# Mutating a nanobody against HutX

The target is HutX, a bacterial cytosolic heme carrier, and the binder is a 112-residue nanobody. All structures and binding effects here are computed predictions; none come from measurements.

Target sequence: MTHAHTATARDLARIALADDPGGILEATATRHGLSLQDTVECLPADMWTRISGTHFVDVMSDVSEWGSVTVISHTKDAILEFEGPVPAGKLGHGFYNLGGGGGLSGHLRADNCKAIVFLRRPFMGKETLSVQFFNGDGEAMFKIFVGRDEDRKLKTDQVERFTRLETRFPETGSAH

Starting nanobody: EVQLVESGGGLVQAGGSLRLSCVASGITIRNRLMAWYRQPPGNERDWVATIFLSGTYYADSVKGRFTVSRDNAKNTLYLQMNSLEPEDTATYYCWDKRTDIWGQGTLVTVSS

A model of the two together, with the target as the first chain:
Amino acid sequence: MTHAHTATARDLARIALADDPGGILEATATRHGLSLQDTVECLPADMWTRISGTHFVDVMSDVSEWGSVTVISHTKDAILEFEGPVPAGKLGHGFYNLGGGGGLSGHLRADNCKAIVFLRRPFMGKETLSVQFFNGDGEAMFKIFVGRDEDRKLKTDQVERFTRLETRFPETGSAH
Amino acid sequence: EVQLVESGGGLVQAGGSLRLSCVASGITIRNRLMAWYRQPPGNERDWVATIFLSGTYYADSVKGRFTVSRDNAKNTLYLQMNSLEPEDTATYYCWDKRTDIWGQGTLVTVSS
Repeated sequence: MTHAHTATARDLARIALADDPGGILEATATRHGLSLQDTVECLPADMWTRISGTHFVDVMSDVSEWGSVTVISHTKDAILEFEGPVPAGKLGHGFYNLGGGGGLSGHLRADNCKAIVFLRRPFMGKETLSVQFFNGDGEAMFKIFVGRDEDRKLKTDQVERFTRLETRFPETGSAH
Repeated sequence: EVQLVESGGGLVQAGGSLRLSCVASGITIRNRLMAWYRQPPGNERDWVATIFLSGTYYADSVKGRFTVSRDNAKNTLYLQMNSLEPEDTATYYCWDKRTDIWGQGTLVTVSS
């Protein structure tokens, strides 16, 4: 029952997301009884690329060179957004430790990251590019979005960085 | 049965222009993520340009000089290359992300 239910839910989500890939994915996930990661992976295949969460430090190190991005933490109770650079972090005491300089700071449990998904999709009429970090339950730990310039267009230097990073490590998961 | 076939490469003097074509069969290219890559002699394959939905994106080295586009009626992807430099000398490949199929490539040689 659980296995058959999940397969049916994914099929319905794939149909819905093929028709409308630009909606609120968290709402779609709730509607179909899927994790957010499962829901992202029901998007058309050209919209996402999954790599192993073991690349967490390398990905975060790369992103630390991008300049100003948008970092989003989305829980059922809050959507917190930080616009600015992600500082280079260092492993210690069971965490990847960010910053200390007055910008973004914090402690991230890198070992909890099981998958990293590069996502390209429309949202509210705009193209979005994001790096999404998923734990073992398929929940987003946080997301990092390519920033926008003064004309509200994606920063082209960050699109290049995203594109190169997306292909730097082996893609994981099932074919399709 | 999916095939991507590039054409339009050749020898051109620096400052010149070329238009590359990638004719697809076995897929419909409309709205798909497709890209151009190039492999300079003795080097790794390197990203040039991506088209996805209505957006186009370019490597910094080709911005302002190259334009990617597609003609859905002809099922053909294009790369317009202007102001060519000797550093643009490479075999150019068309790629479809959904199928992970590459074309066989077309050689562009830019003489100084």

Residues are numbered sequentially along each chain, not by an antibody scheme.

In the starting model, the nanobody's Leu33 (CDR1), Lys97 and Arg98 (CDR3) gather around target Asp46. In CDR2, Phe52 rests on target Met47 and Arg120, Leu53 on Pro122, and Tyr57 on Glu127, Leu154 and Val159. Framework residues meet the target helix running from Thr156 past Arg164.

Each round mutates the parent sequence, the best design so far. Mutated positions always belong to the nanobody.

## Round 1: L33R+G55F+A59P

Leu33 packs against target Asp46 and Arg120. In CDR2, Gly55 grazes target Glu127, and Ala59 brushes Glu160 and Arg164. Which direction does predicted binding move with L33R+G55F+A59P?

Result: Upward, and this becomes the parent sequence. Arg33 adds a hydrogen bond to the target's Asp46 backbone and a salt bridge to Glu166, despite lying near positive Arg120. Phe55 packs on Glu127 and Pro59 on Glu160. Nanobody Lys97 trades a hydrogen bond to target Ala45 for a salt bridge with Glu171. No single mutation can be credited.

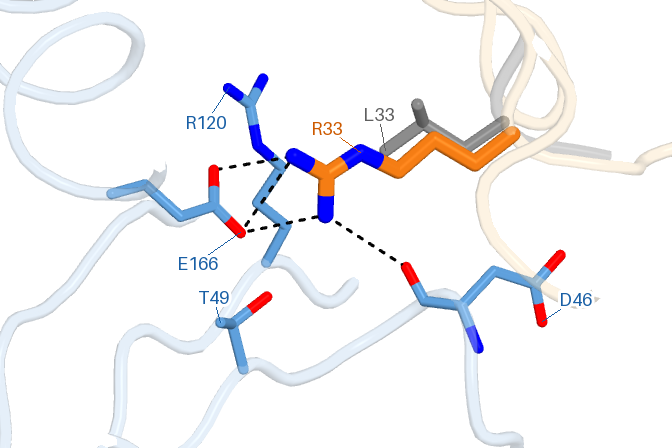
L33R near target Asp46, Arg120 and Glu166, with the old side chain gray, the new one orange and target residues blue. Each close-up shows one of several predicted models, with close polar atoms joined by dashes; only those that persist from model to model count as bonds in the text.

## Round 2: K97E

Lys97 touches target Asp46, hydrogen-bonds to Thr49 and the Trp48 backbone, and pairs with Glu171. Is K97E an upgrade over the parent sequence for predicted binding?

Result: No, it's a large downgrade, with no reliable pose. Glutamate probably repels the acidic neighbors and cannot donate lysine's hydrogen bonds.

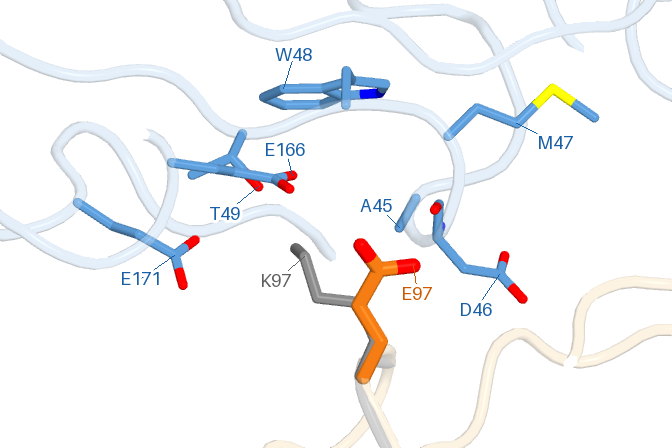
K97E with target Asp46, Trp48, Thr49 and Glu171.

## Round 3: R33K

Arg33 links target Asp46 and Glu166 while lying against Arg120. Could you tell me whether R33K improves predicted affinity?

Result: No, it drops sharply, and the model cannot place the binder confidently. Positive charge alone seems insufficient. Since leucine also gave a pose, side-chain shape may matter too.

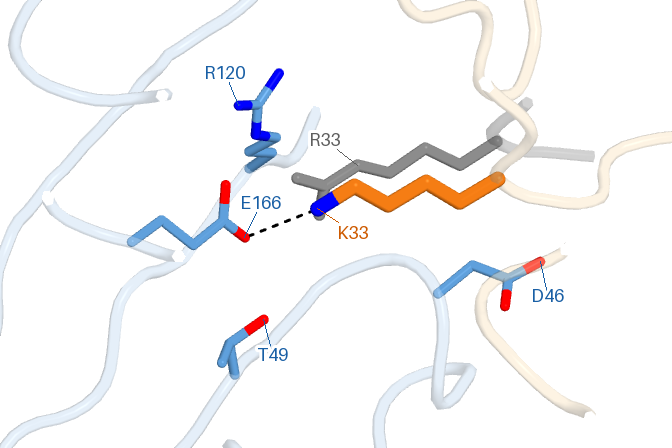
R33K with target Asp46, Arg120 and Glu166.

## Round 4: T50Q

Thr50, in CDR2, only skims target Arg120. Which way does modelled binding move with T50Q?

Result: Downward. Gln50 brushes Arg120 and Thr163, and nanobody Arg98 gains packing on target Asp46. These contacts don't explain the decline.

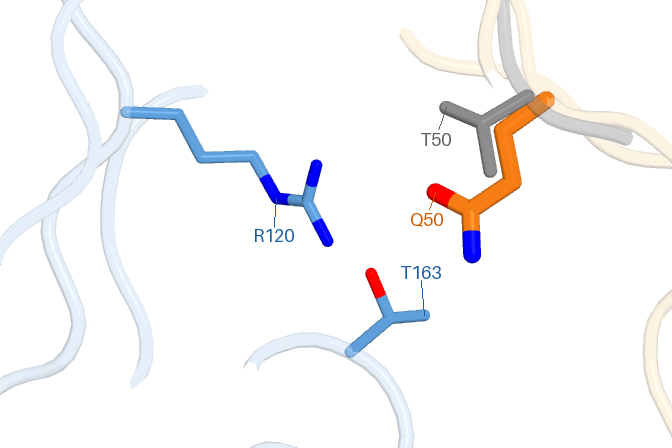
T50Q with target Arg120 and Thr163.

## Round 5: K97W

Lys97 bonds to target Trp48, Thr49 and Glu171. Is K97W a predicted upgrade?

Result: No, it's a steep downgrade, leaving the pose uncertain. A bulky, neutral ring presumably cannot replace a slender, positive hydrogen-bond donor.

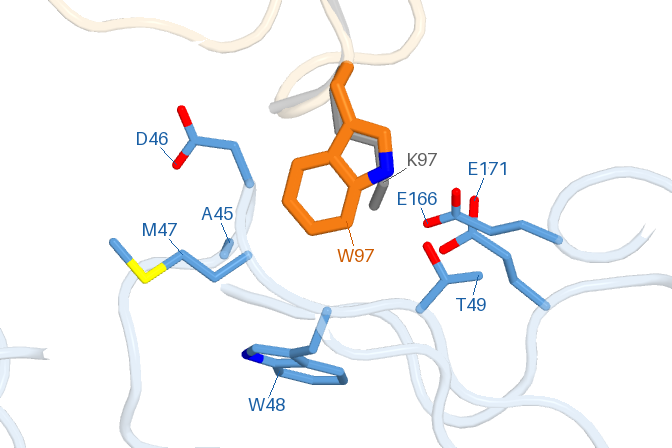
K97W with target Trp48, Thr49 and Glu171.

## Round 6: Y57P

Tyr57 hydrogen-bonds to target Glu127 and packs against it and Val159. Does Y57P improve computed affinity?

Result: No, it falls heavily, and no dependable pose emerges. Proline removes both the aromatic ring and its hydroxyl, and may also distort the backbone.

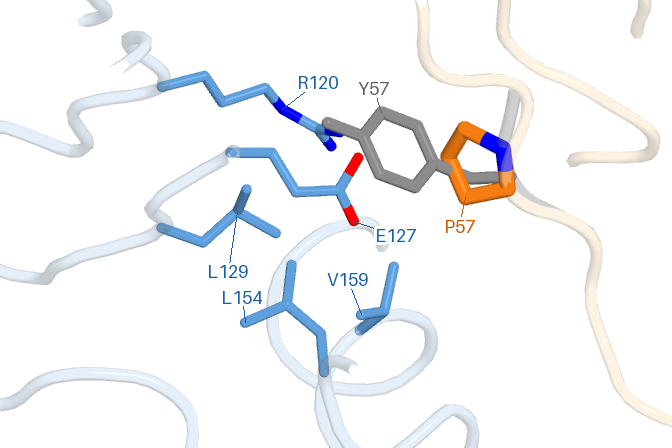
Y57P with target Glu127 and Val159.

## Round 7: L53V

Leu53 leans on Pro122, in a target strand. Where does predicted binding go with L53V?

Result: Downward. Val53 keeps no lasting target contact, probably because it is too short to reach the proline ring.

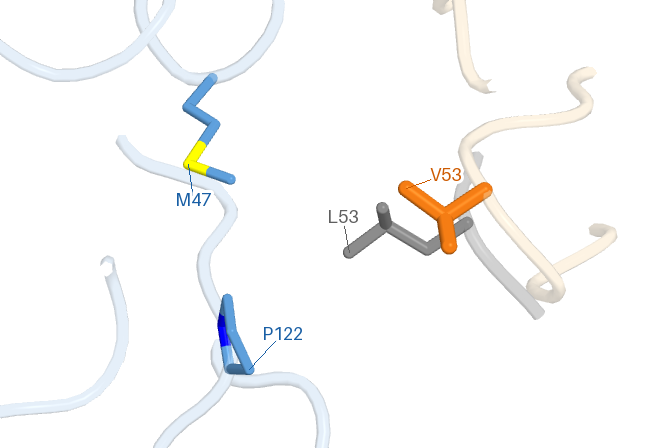
L53V with target Met47 and Pro122.

## Round 8: S54K

Ser54, in CDR2, has no steady contact with the target. Is S54K an upgrade for modelled binding?

Result: Yes, it's an upgrade, and it joins the parent sequence. Lys54 makes no steady contact either. Nanobody Arg98 gains packing on target Asp46, but that also happened with T50Q, so the contacts leave the gain unexplained.

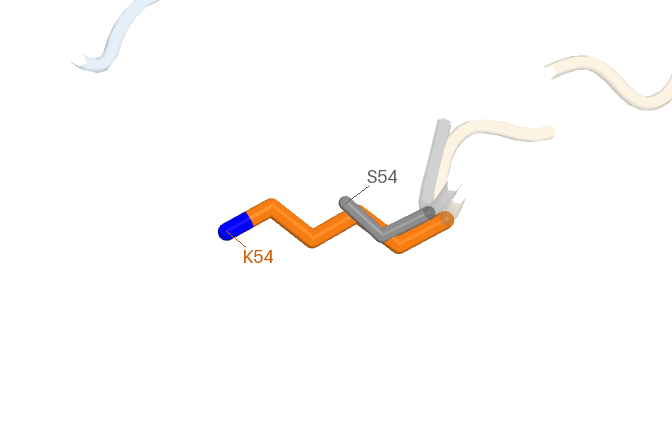
S54K, with no target residue close enough to draw.

## Round 9: T28I

Thr28, in CDR1, sits clear of the target. Would T28I improve predicted affinity?

Result: No, it stays about steady, and the parent sequence stands. Ile28 also finds no partner, so its extra hydrophobic surface likely goes unused.

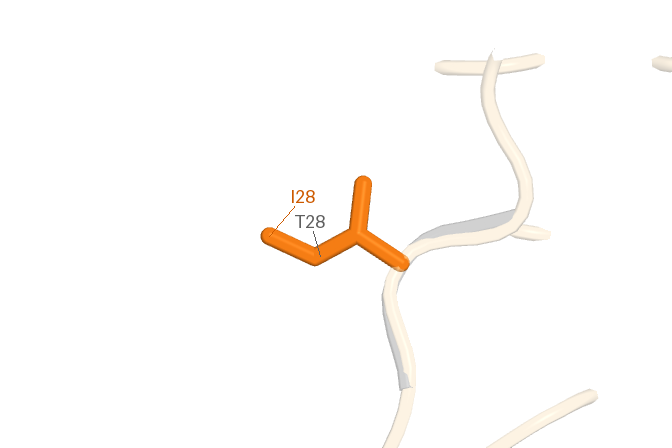
T28I, with no target residue in drawing range.

## Round 10: D100N

Asp100, in CDR3, makes no lasting target contact. Which direction does computed binding move with D100N?

Result: Nowhere; it stays roughly flat, and Asp100 is kept. Asn100 is also out of contact, suggesting this charge matters little.

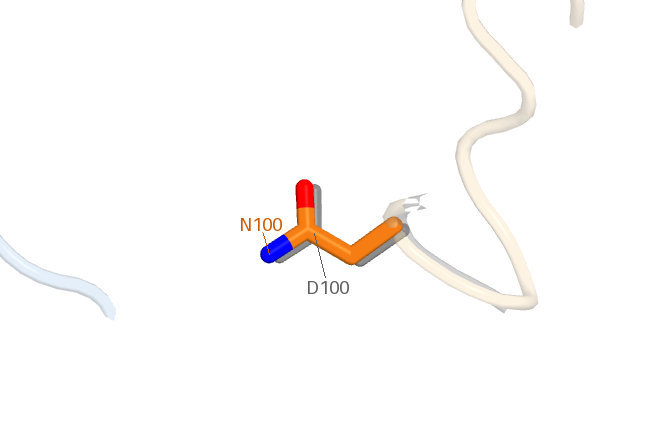
D100N, with no target residue near enough to show.

## Round 11: F55S

Phe55 lies against target Glu127. Is F55S a predicted upgrade over the parent sequence?

Result: No, it's a sideways move, so Phe55 stays. Ser55 hydrogen-bonds to Glu127, which may offset the lost packing.

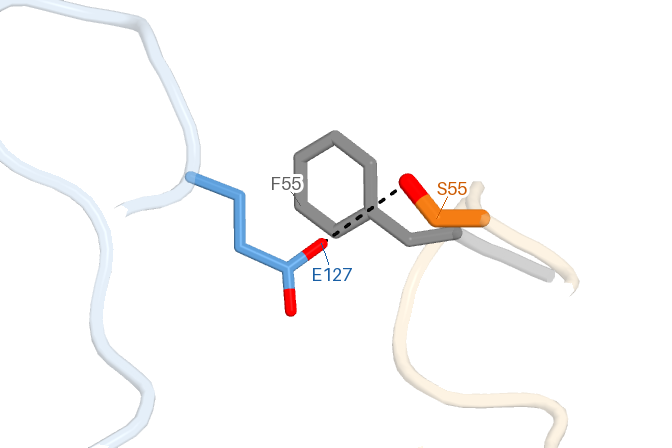
F55S with target Glu127.

## Round 12: F52N

Phe52 now packs on target Asp46 and Met47. Can you tell me whether F52N improves modelled affinity?

Result: No, it drops. Asn52 merely brushes target Asp46, Arg120 and Glu127. A small polar group seems a poor substitute for nonpolar packing.

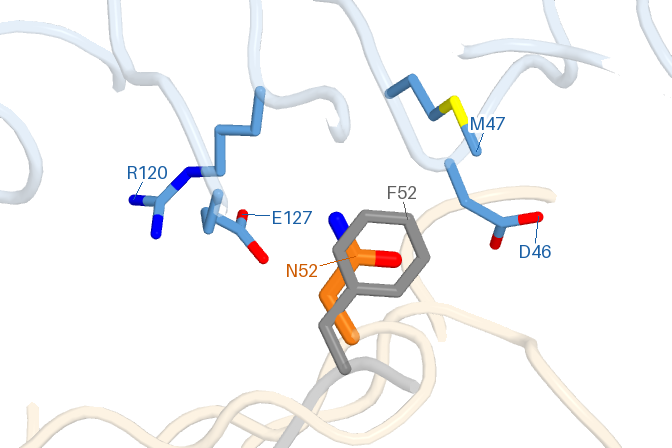
F52N with target Asp46, Met47, Arg120 and Glu127.

## Round 13: Y57E

Tyr57 spans target Glu127 and Val159. Which way does predicted binding move with Y57E?

Result: Far downward. The pose shifts, putting Glu57 against target Thr167 and Arg168. Nanobody Asp46 loses its salt bridge to target Arg164, Phe52 leaves target Asp46, and Pro59 leaves Glu160. Losing the ring while facing Glu127 with a like charge is a plausible cause.

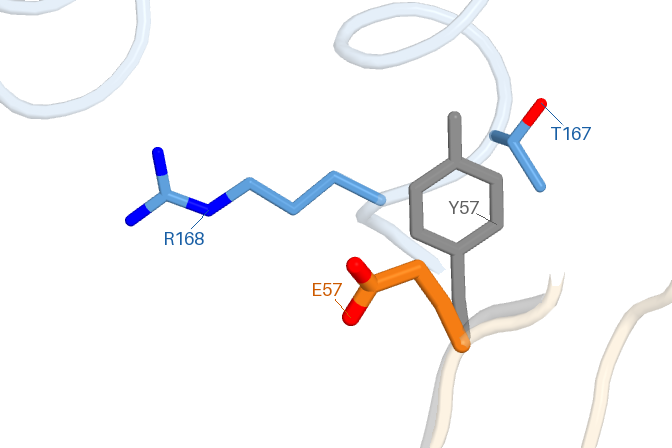
Y57E with target Thr167 and Arg168.

## Round 14: R33Q+F55L+K97Y

Arg33 and Lys97 flank target Asp46 and pair with Glu166 and Glu171 respectively, while Phe55 covers Glu127. Is R33Q+F55L+K97Y an upgrade for computed binding?

Result: No, it's a major downgrade, without a trustworthy pose. Blame cannot be divided, though earlier rounds make positions 33 and 97 the likelier causes.

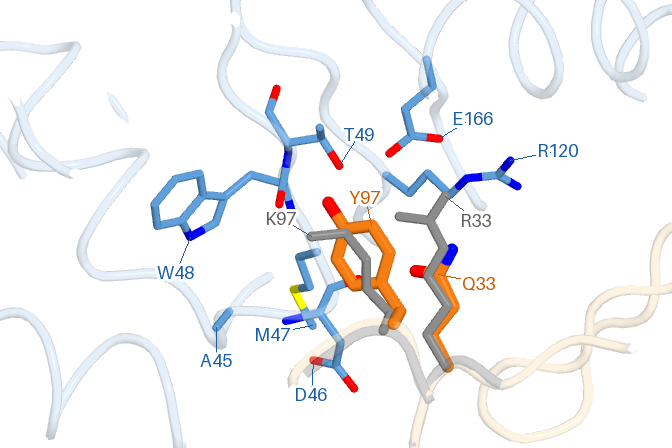
R33Q and K97Y with target Asp46, Thr49, Arg120 and Glu166.

## Round 15: R33W

Arg33 fits among target Asp46, Arg120 and Glu166. Does R33W improve predicted affinity?

Result: No, it plunges, and the binder's placement becomes uncertain. Tryptophan cannot form the salt bridge and may be too broad for the space.

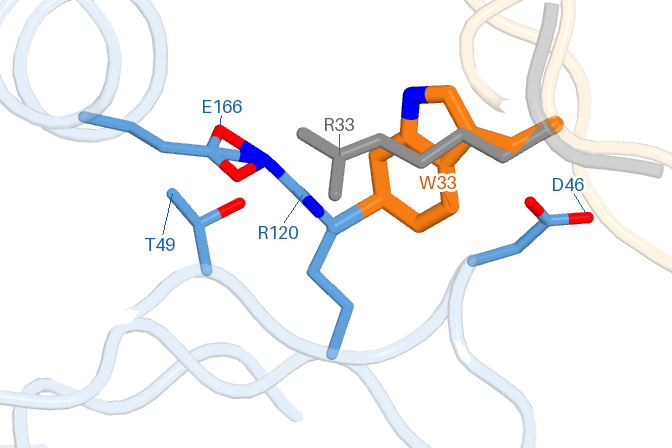
R33W with target Asp46, Arg120 and Glu166.

## Round 16: P59Y

Pro59 rests on Glu160 in the target helix. Which direction does modelled binding take with P59Y?

Result: Sharply downward, with no settled pose. Alanine and proline both fit here, so tyrosine probably crowds the helix.

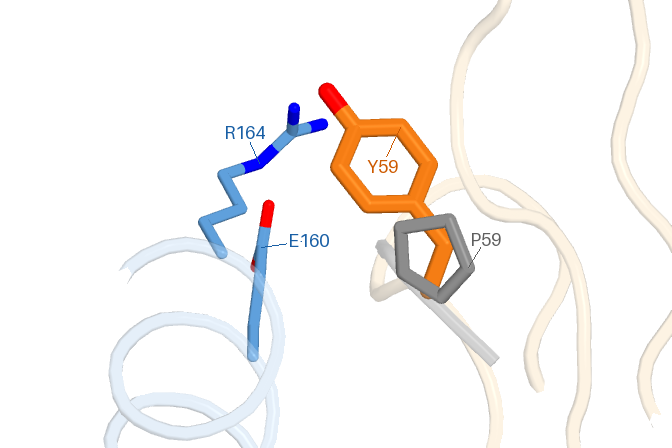
P59Y with target Glu160 and Arg164.

## Round 17: Y57R

Tyr57 offers its hydroxyl to target Glu127 and packs on Val159. Is Y57R a predicted upgrade?

Result: No, it's a large downgrade, and no convincing pose is found. Arginine could in principle pair with Glu127, but with proline and glutamate also faring badly, the site appears to need tyrosine's ring and hydroxyl more than a charge.

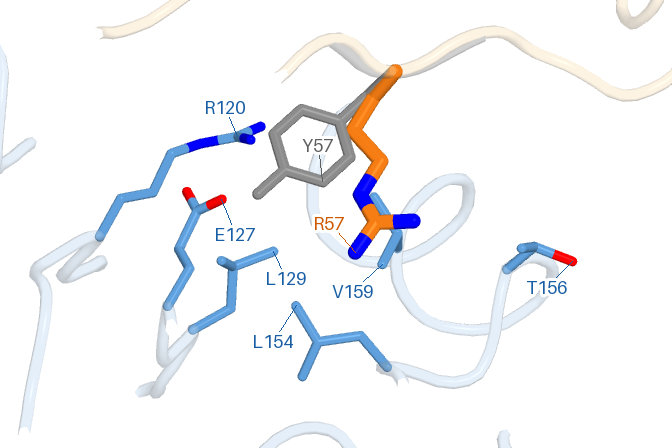
Y57R with target Glu127, Leu129 and Val159.

## Round 18: F52L

Phe52 sits against target Asp46 and Met47. Could you tell me whether F52L improves computed affinity?

Result: Yes, it improves, and the mutation is kept. Leu52 packs on target Arg120. Nanobody Leu53 gains contact with target Met47, Tyr57 with Leu129, and Lys63 hydrogen-bonds to Thr156, although Arg98 loses its packing on target Asp46. A smaller side chain that remains nonpolar may let its neighbors settle closer.

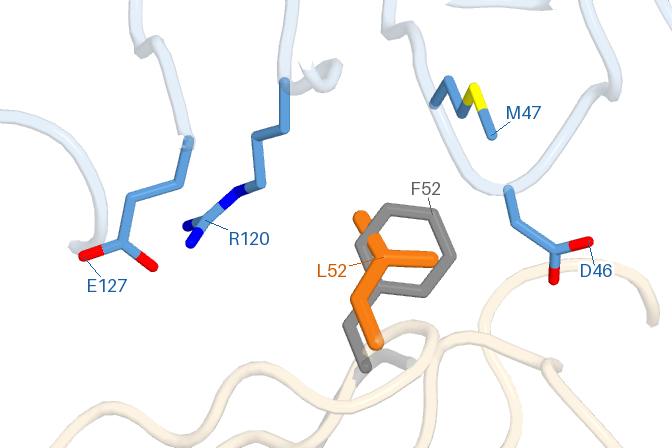
F52L with target Asp46, Met47, Arg120 and Glu127.

## The final design

The best design carries L33R+F52L+S54K+G55F+A59P. Its predicted binding is far better than the starting design's, and its interface is modelled with confidence.

Final nanobody: EVQLVESGGGLVQAGGSLRLSCVASGITIRNRRMAWYRQPPGNERDWVATILLKFTYYPDSVKGRFTVSRDNAKNTLYLQMNSLEPEDTATYYCWDKRTDIWGQGTLVTVSS

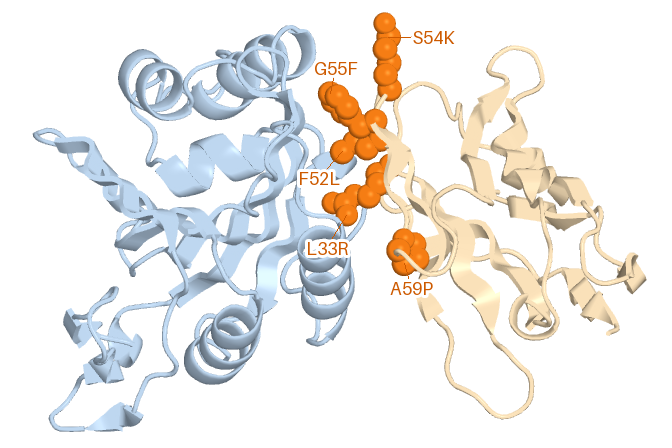
The final complex, with the target pale blue, the binder pale orange and the changed side chains as orange spheres.

## What does HutX want from a binder?

Around target Asp46, Glu166 and Glu171, the predictions favor particular positive side chains: Arg33 and Lys97, alongside Arg98, whose salt bridge to that aspartate was never varied.

Across target Met47, Arg120 and Pro122, they favor medium-sized nonpolar residues, Leu52 and Leu53. Tyr57 suits the patch formed by target Glu127, Leu129 and Val159, while position 55 accepts either phenylalanine packing or a serine hydrogen bond. Lys54 is favored for unclear reasons.

Against the target helix, the models favor a compact residue at position 59, and they retain the unmutated framework contacts of nanobody Asp46, Trp47 and Lys63.

The predictions argue against replacing Arg33 (even with lysine), Lys97 or Tyr57, and against glutamine at 50, asparagine at 52, valine at 53 or a bulky ring at 59. The mutations tried at 28 and 100, away from the interface, make little predicted difference.